Editing a minibinder against a spore coat protein U domain-containing protein

The target was the spore coat protein U domain-containing protein from Adonisia turfae.

Target sequence: MKRYFVACSVLMLGAMVCWTPKAFADDSLDVPFDGVVYEQCLLSLVSSGQIEADGGGSMGYRFFADEGYGTPAQITADCNGPAVVTAAPPMQTAGPALSITGFQESFMAPVGTPLGGDTVFISPGLTQLNVGMAYDNQSPIPSGNYGFSVTVTATPN

Starting binder: SVVEKLLEEGLRLIEEVAGDNEDVRKVAEEVLETVVDAYENGESLREMFKKGIMAVFRGKAKYNLSKEKTRKLLNVAFELILIVRNN

In silico complex, binder last:
């Protein structure tokens, strides 16, 4: 016992003043918290594309929305992990029925890169993608209002 | 042969589309080479078309081509595919 707290007692009684009570050990507990974060992607449309027929001034045989004809669509993919984004071939949704001659392709790329194939590998986070299409008709395209859609699917890796 | 037809008509189309524009000529030449290679590898018309179009997109980005020049190059790709289709 030592005595080193005698000075504390001098303040009140003049006797050996300071006893230190023995410190108790601290008690602690790790409290667990658990949760699950699922792999997921969110696709959002930024802007629709616009199709244009190939054939200045005459009946065209093909519709395009790409870097030469029309305007590609733009979407975002927001994924919490790496993912594969795929674009299905375009499907006609409106207008006089067209004959397919074997060319219906989708093109996709991150904004700022040239349009590529129908598959893009993306990193976690937000990615802006351009989406283009081509649709070949075997015969001249009749007058009318036409619509197409491209189904885009994001699959987490 | 189809390859000889592609090369003969392809070179004619390249001269027509490029004129004195070397950037357009280089892209058109890449498109022709891409289509010929795809044909020689036994790829489908669909794949030849897709690859030809993608070569135009790369060329547009590489040389910063106008939309009008890009349209002309896309038309070269279409004509090459028609040569194969009509054999």
């Amino acid at each position: 016992m030592k005595r080193y707290f005698v000075a504390c007692s001098v303040l009140m009684l003049g006797a050996m003043v300071c006893w230190t009570p023995k410190a108790f050990a601290d008690d602690s507990l790790d409290v667990p918290f658990d949760g699950v974060v699922y792999e997921q992607c969110l696709l959002s449309l930024v802007s629709s594309g616009q199709i244009e027929a190939d054939g200045g001034g005459s009946m065209g045989y093909r519709f395009f929305a790409d870097e030469g004809y029309g305007t590609p669509a733009q979407i975002t993919a927001d994924c919490n992990g790496p993912a594969v984004v795929t674009a299905a071939p375009p499907m006609q949704t409106a207008g006089p029925a067209l004959s397919i001659t074997g060319f219906q392709e989708s093109f996709m790329a991150p904004v700022g890169t040239p349009l590529g194939g129908d598959t893009v590998f993306i990193s976690p986070g937000l990615t802006q993608l351009n989406v283009g299409m081509a649709y070949d008709n075997q015969s001249p395209i009749p007058s009318g209002n036409y619509g197409f859609s491209v189904t885009v699917t994001a699959t987490p890796n | 042969s189809v390859v000889e037809k592609l090369l003969e008509e392809g070179l004619r189309l390249i001269e027509e589309v490029a004129g004195d524009n070397e950037d357009v000529r280089k892209v058109a030449e890449e498109v022709l080479e891409t289509v010929v290679d795809a044909y020689e590898n036994g790829e489908s018309l669909r794949e030849m078309f897709k690859k030809g179009i993608m070569a135009v997109f790369r060329g547009k980005a590489k040389y910063n081509l106008s939309k009008e020049k890009t349209r002309k190059l896309l038309n070269v790709a279409f004509e090459l595919i028609l040569i194969v289709r009509n054999n």

Nothing here was measured; every structure and outcome is a prediction.

Trial 1 changed the binder's R to K at position 71, N to D at 75 and F to M at 78, all in helix 4. R71 had paired with target E52, N75 had hydrogen-bonded to target Y69, and F78 had rested on target R62 and F64. The variant was flagged as probably far tighter than the start and became the template, the design carried forward. Those contacts all survived, but a bond to target G68 and a salt bridge from binder K50 to target D118 vanished, and D75 sat near like-charged target D54. The contacts did not explain the gain.

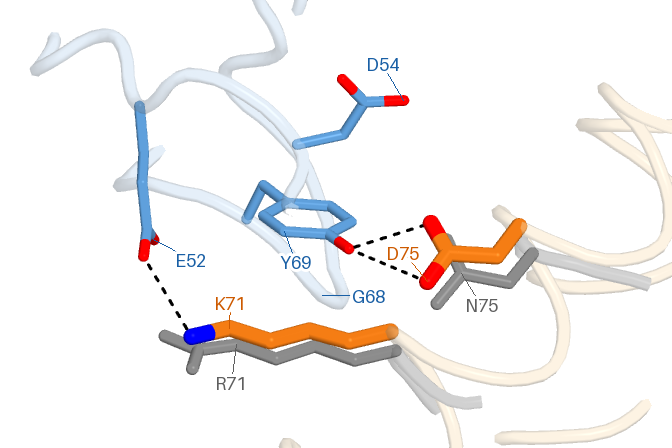
R to K at position 71 and N to D at 75 (old gray, new orange), with target E52, D54 and Y69 (blue). Throughout, dashed lines are the polar contacts of just the one model drawn; only those that persist from model to model count as bonds in the text.

Trial 2 changed R to I at position 46, K to Y at 71, I to F at 81 and R to H at 85. I81 had no steady partner; the others had formed salt bridges with target E105, E52 and D136, respectively. The predicted consequence for binding was a large loss. No reliable arrangement emerged, perhaps because those acids had lost their positive partners.

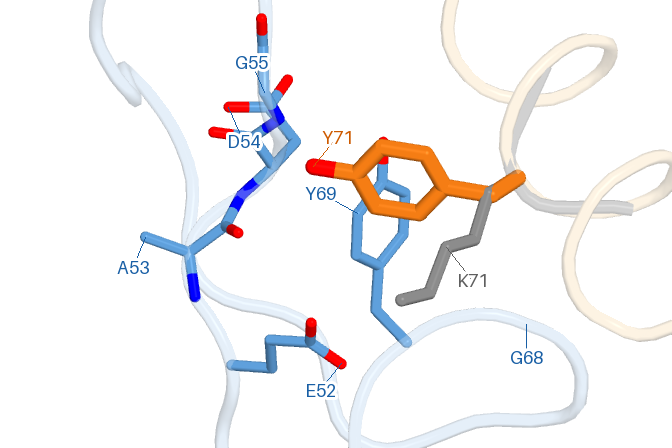
K to Y at position 71, overlaid on the template's pose near target E52 and Y69.

Trial 3 changed R to K at position 46, K to A at 71 and R to P at 85, again the partners of target E105, E52 and D136. The binder was predicted to hold on far more loosely than the template. Its placement was uncertain. Alanine cannot form a salt bridge, and proline may also have disturbed the helix.

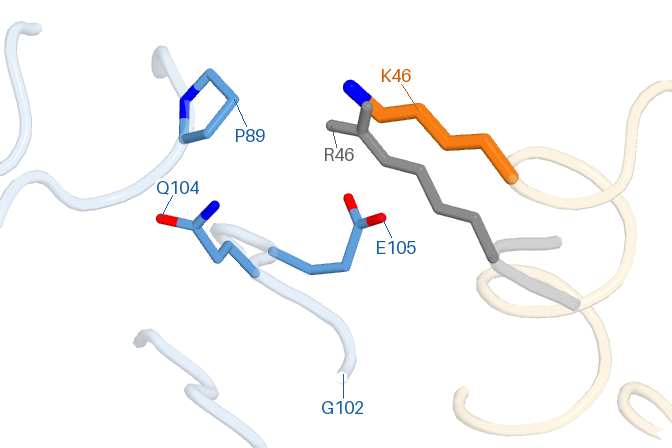
R to K at position 46, with target Q104 and E105.

Trial 4 changed K to H at position 67, where lysine had touched target G68 and bonded to the backbone of G70. The predicted outcome was a large loss of affinity. The complex was poorly defined; the shorter, mostly neutral histidine probably could not replace lysine against that loop.

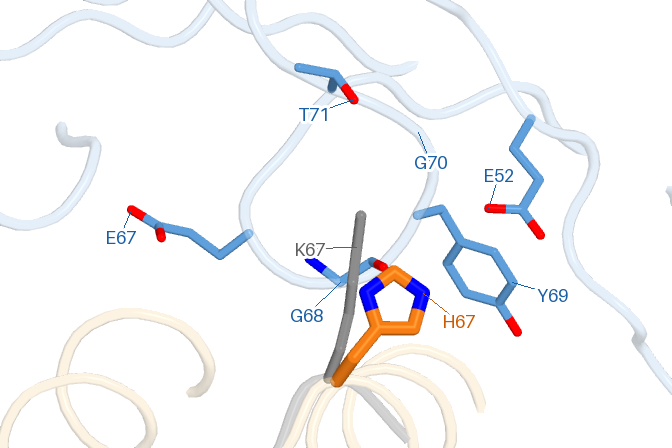
K to H at position 67, overlaid on the template's pose near target G68 and G70.

Trial 5 changed T to V at position 70, K to R at 71, M to N at 78 and L to D at 82. The old residues had met target G68, E52, F64 and, faintly, R62, respectively. Predicted affinity fell sharply. No dependable contacts emerged, though polar asparagine plausibly suited target F64 less than methionine had.

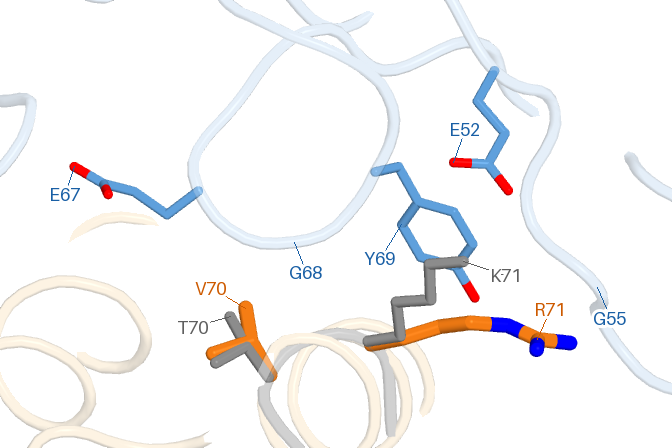
K to R at position 71 and T to V at 70, overlaid on the template's pose near target E52 and G68.

Trial 6 changed A to K at position 61, in helix 3, where alanine had rested on target P114. This was flagged as probably far looser than the template. Lysine only grazed target E67 and P114, and the binder shifted. Its K50 gained salt bridges, but its F57 left target E67, F107 and L115, suggesting that the long, flexible lysine disrupted valuable packing.

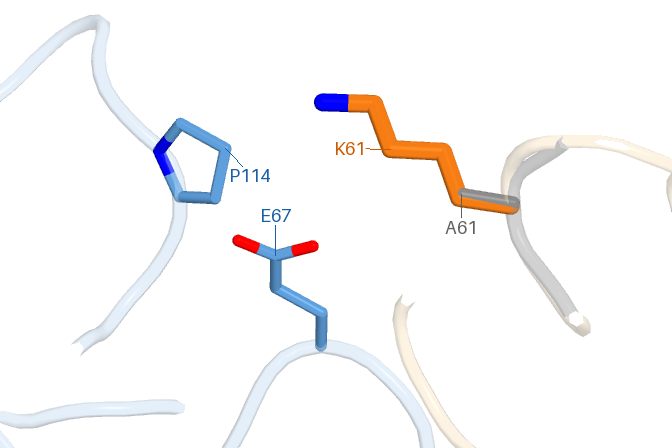
A to K at position 61, with the template overlaid on the new pose near target E67 and P114.

Trial 7 changed R to Q at position 46, G to S at 52, F to Y at 57 and L to I at 74. R46 had bonded to target Q104 and E105, G52 had no steady partner, F57 had lain against target D66, E67, F107 and L115, and L74 against target Y69. The computed consequence for binding was a gain, making this the template. Q46 hydrogen-bonded to both old partners, Y57 added a hydrogen bond to target D66, I74 also reached target F64, and S52 stayed unengaged. The added hydroxyl and nonpolar packing may both have helped.

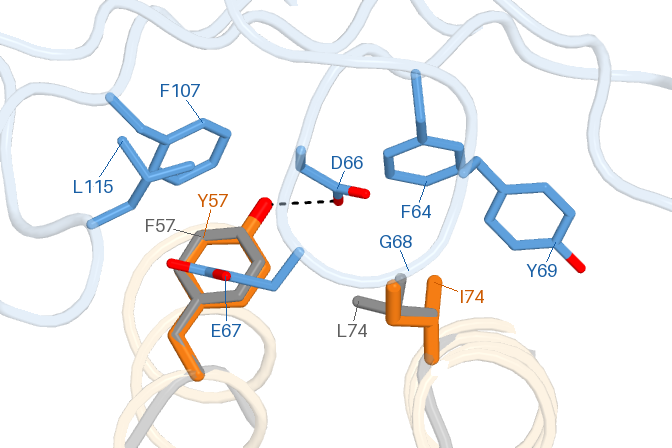
F to Y at position 57 and L to I at 74, with target F64, D66, Y69 and F107.

Trial 8 changed Q to T at position 46, Y to W at 57, I to Y at 74 and M to V at 78. The first pair had bonded to target E105 and D66, and the second had covered target F64. The binder was expected to hold on far more loosely. It could not be placed reliably; perhaps the larger rings crowded the interface while the shorter side chains fell short.

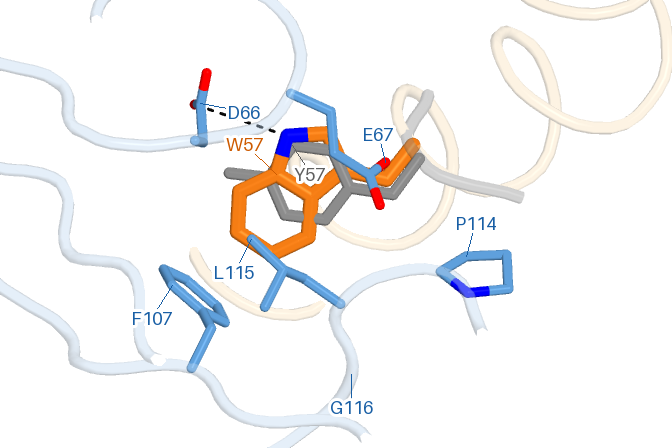
Y to W at position 57, with target D66, F107 and L115.

Trial 9 changed L to D at position 45, Q to H at 46 and I to M at 74, whose partners had included target F103, E105 and F64, respectively. The prediction was a large loss of affinity. H46 and M74 kept those partners, but D45 only brushed target Q138, and binder M78 and I81 also left target F103. A charge beside that aromatic ring was the likely problem.

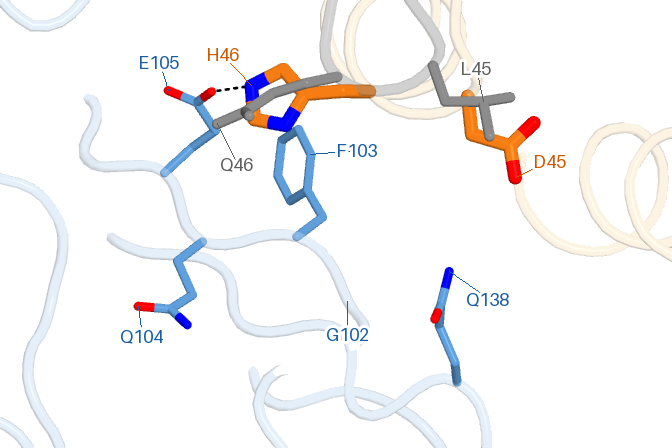
Q to H at position 46 and L to D at 45, with target F103, E105 and Q138.

Trial 10 changed A to H at position 61, where alanine had touched target P114. Predicted affinity went up, and this became the template. Histidine lay against target T113 and P114 and hydrogen-bonded to E67. A compact ring apparently fitted this loop better than alanine or lysine.

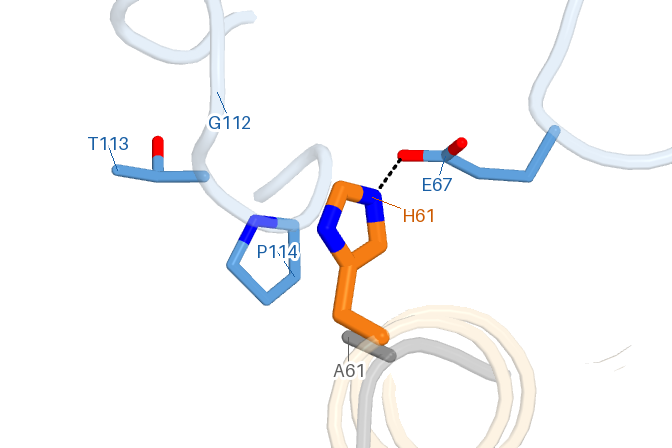
A to H at position 61, with target E67, T113 and P114.

Trial 11 changed L to D at position 45, F to V at 49, D to E at 75 and R to H at 85. L45 and F49 had covered target F103, while D75 and R85 had bonded to target Y69 and D136. The variant was flagged as probably far looser. No trustworthy complex emerged, possibly because the hydrophobic patch had lost its cover.

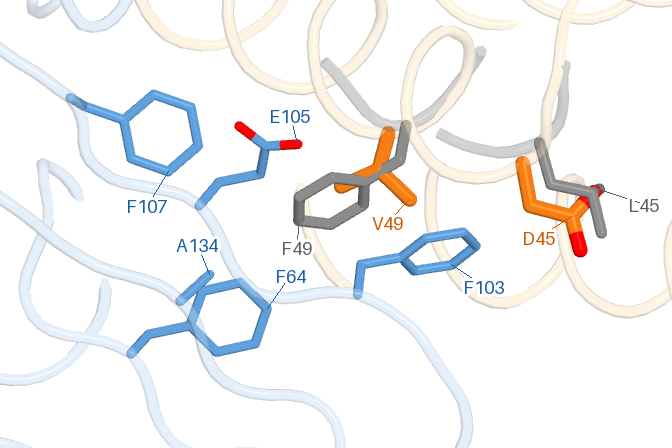
F to V at position 49 and L to D at 45, overlaid on the template's pose near target F64 and F103.

Trial 12 changed I to L at position 53, I to V at 81 and L to D at 82. These had touched target F107, F103 and, faintly, R62, respectively. The modelled consequence for binding was a gain, giving a new template. L53 spanned target F64 and F107, V81 lost steady contact, and D82 formed a salt bridge with target R62, although near acidic D136. The new packing and charge pairing probably outweighed the costs.

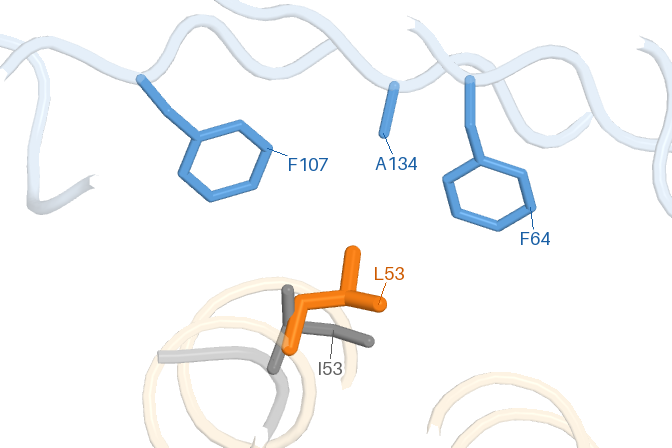
I to L at position 53, with target F64, F107 and A134.

Trial 13 changed H to Y at position 61, where histidine had met target E67, T113 and P114. The binder was predicted to hold on about as tightly, so the template stayed. Tyrosine lost the hydrogen bond to target E67 but also reached G112, perhaps an even trade.

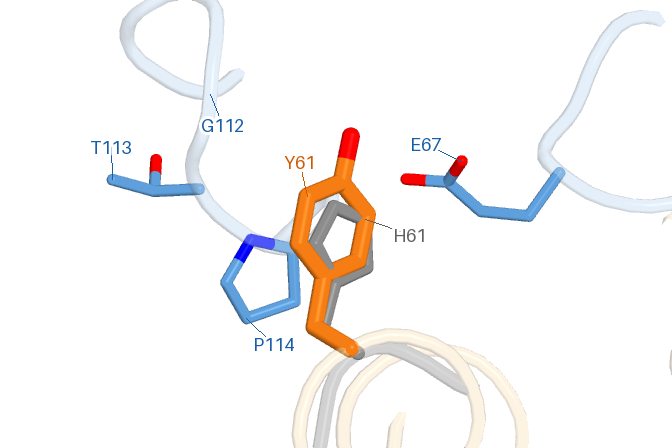
H to Y at position 61, with target E67, G112 and P114.

Trial 14 changed K to Y at position 60, where lysine had formed a salt bridge with target E67. The predicted outcome was a large loss of affinity. The binder's placement became uncertain, suggesting that a bulky neutral ring could not replace the charge.

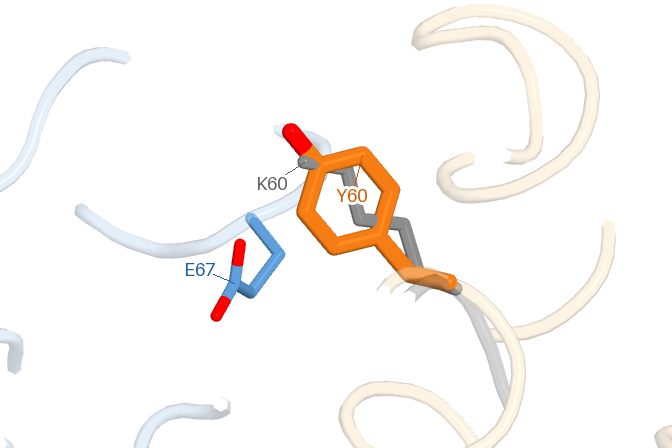
K to Y at position 60, overlaid on the template's pose near target E67.

Trial 15 changed K to F at position 50, H to Q at 61 and E to D at 79. K50 had touched target E105, H61 had met target E67, T113 and P114, and E79 had no steady partner. Predicted affinity dropped steeply. F50 and Q61 merely skimmed target E105 and P114, D79 stayed unengaged, and binder L53 left target F107. Looser packing along helix 3 was the likely cause.

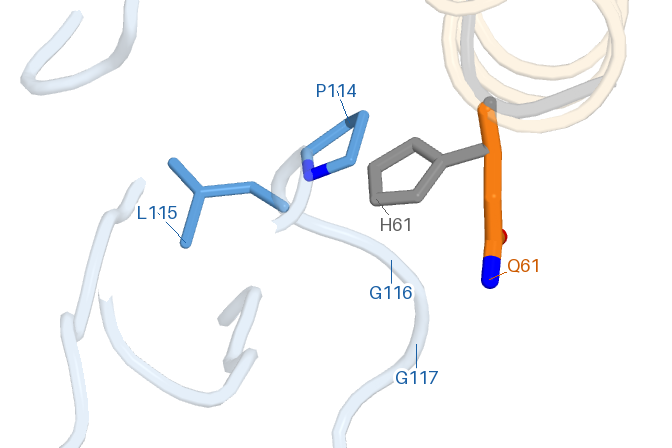
H to Q at position 61, with the template overlaid on the new pose near target P114.

Trial 16 changed R to K at position 58, D to G at 75 and R to Q at 85. R58 had grazed target P114, while D75 and R85 had bonded to target Y69 and D136. This was flagged as probably far looser than the template. No clear arrangement emerged; glycine may have weakened the helix, and glutamine could not keep the salt bridge.

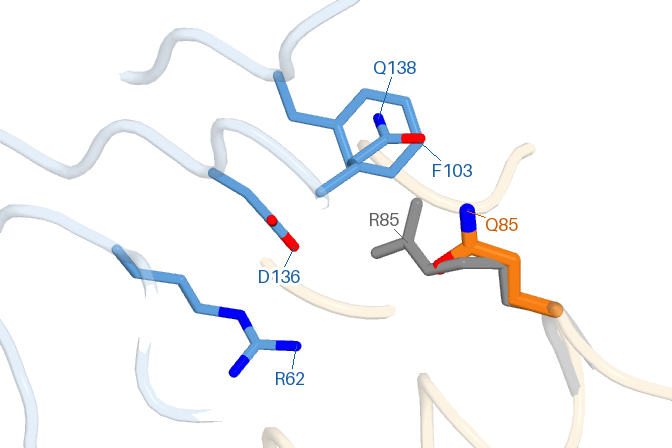
R to Q at position 85, overlaid on the template's pose near target R62, D136 and Q138.

The best design came from trial 12 and also carried the edits of trials 1, 7 and 10. It was predicted to bind far more tightly than the start.

Final binder: SVVEKLLEEGLRLIEEVAGDNEDVRKVAEEVLETVVDAYENGESLQEMFKKSLMAVYRGKHKYNLSKEKTKKLIDVAMELVDIVRNN

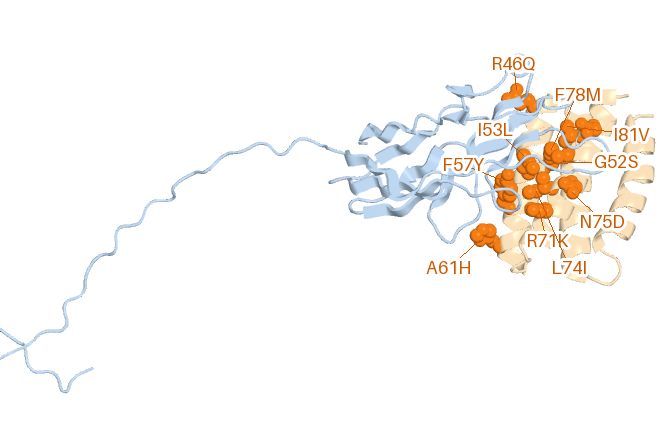
The final complex, with the target pale blue, the binder pale orange and changed side chains as orange spheres.

The predictions favored hydrophobic binder residues, L45, F49, L53, M54, I74 and M78, over the target's aromatic F64, Y69, F103 and F107. They favored hydrogen-bonding Q46 and Y57 facing target E105 and D66, and histidine or tyrosine at 61 against target P114. They also favored K67 at the target's G70 backbone, and complementary charges in binder K60, K71, D82 and R85, opposite target E67, E52, R62 and D136.

Single edits argued against tyrosine at 60, lysine at 61 and histidine at 67. Grouped edits argued, less certainly, against charging position 45, shrinking 49 or 78, enlarging 57 and 74, and removing the positive charges at 71 and 85.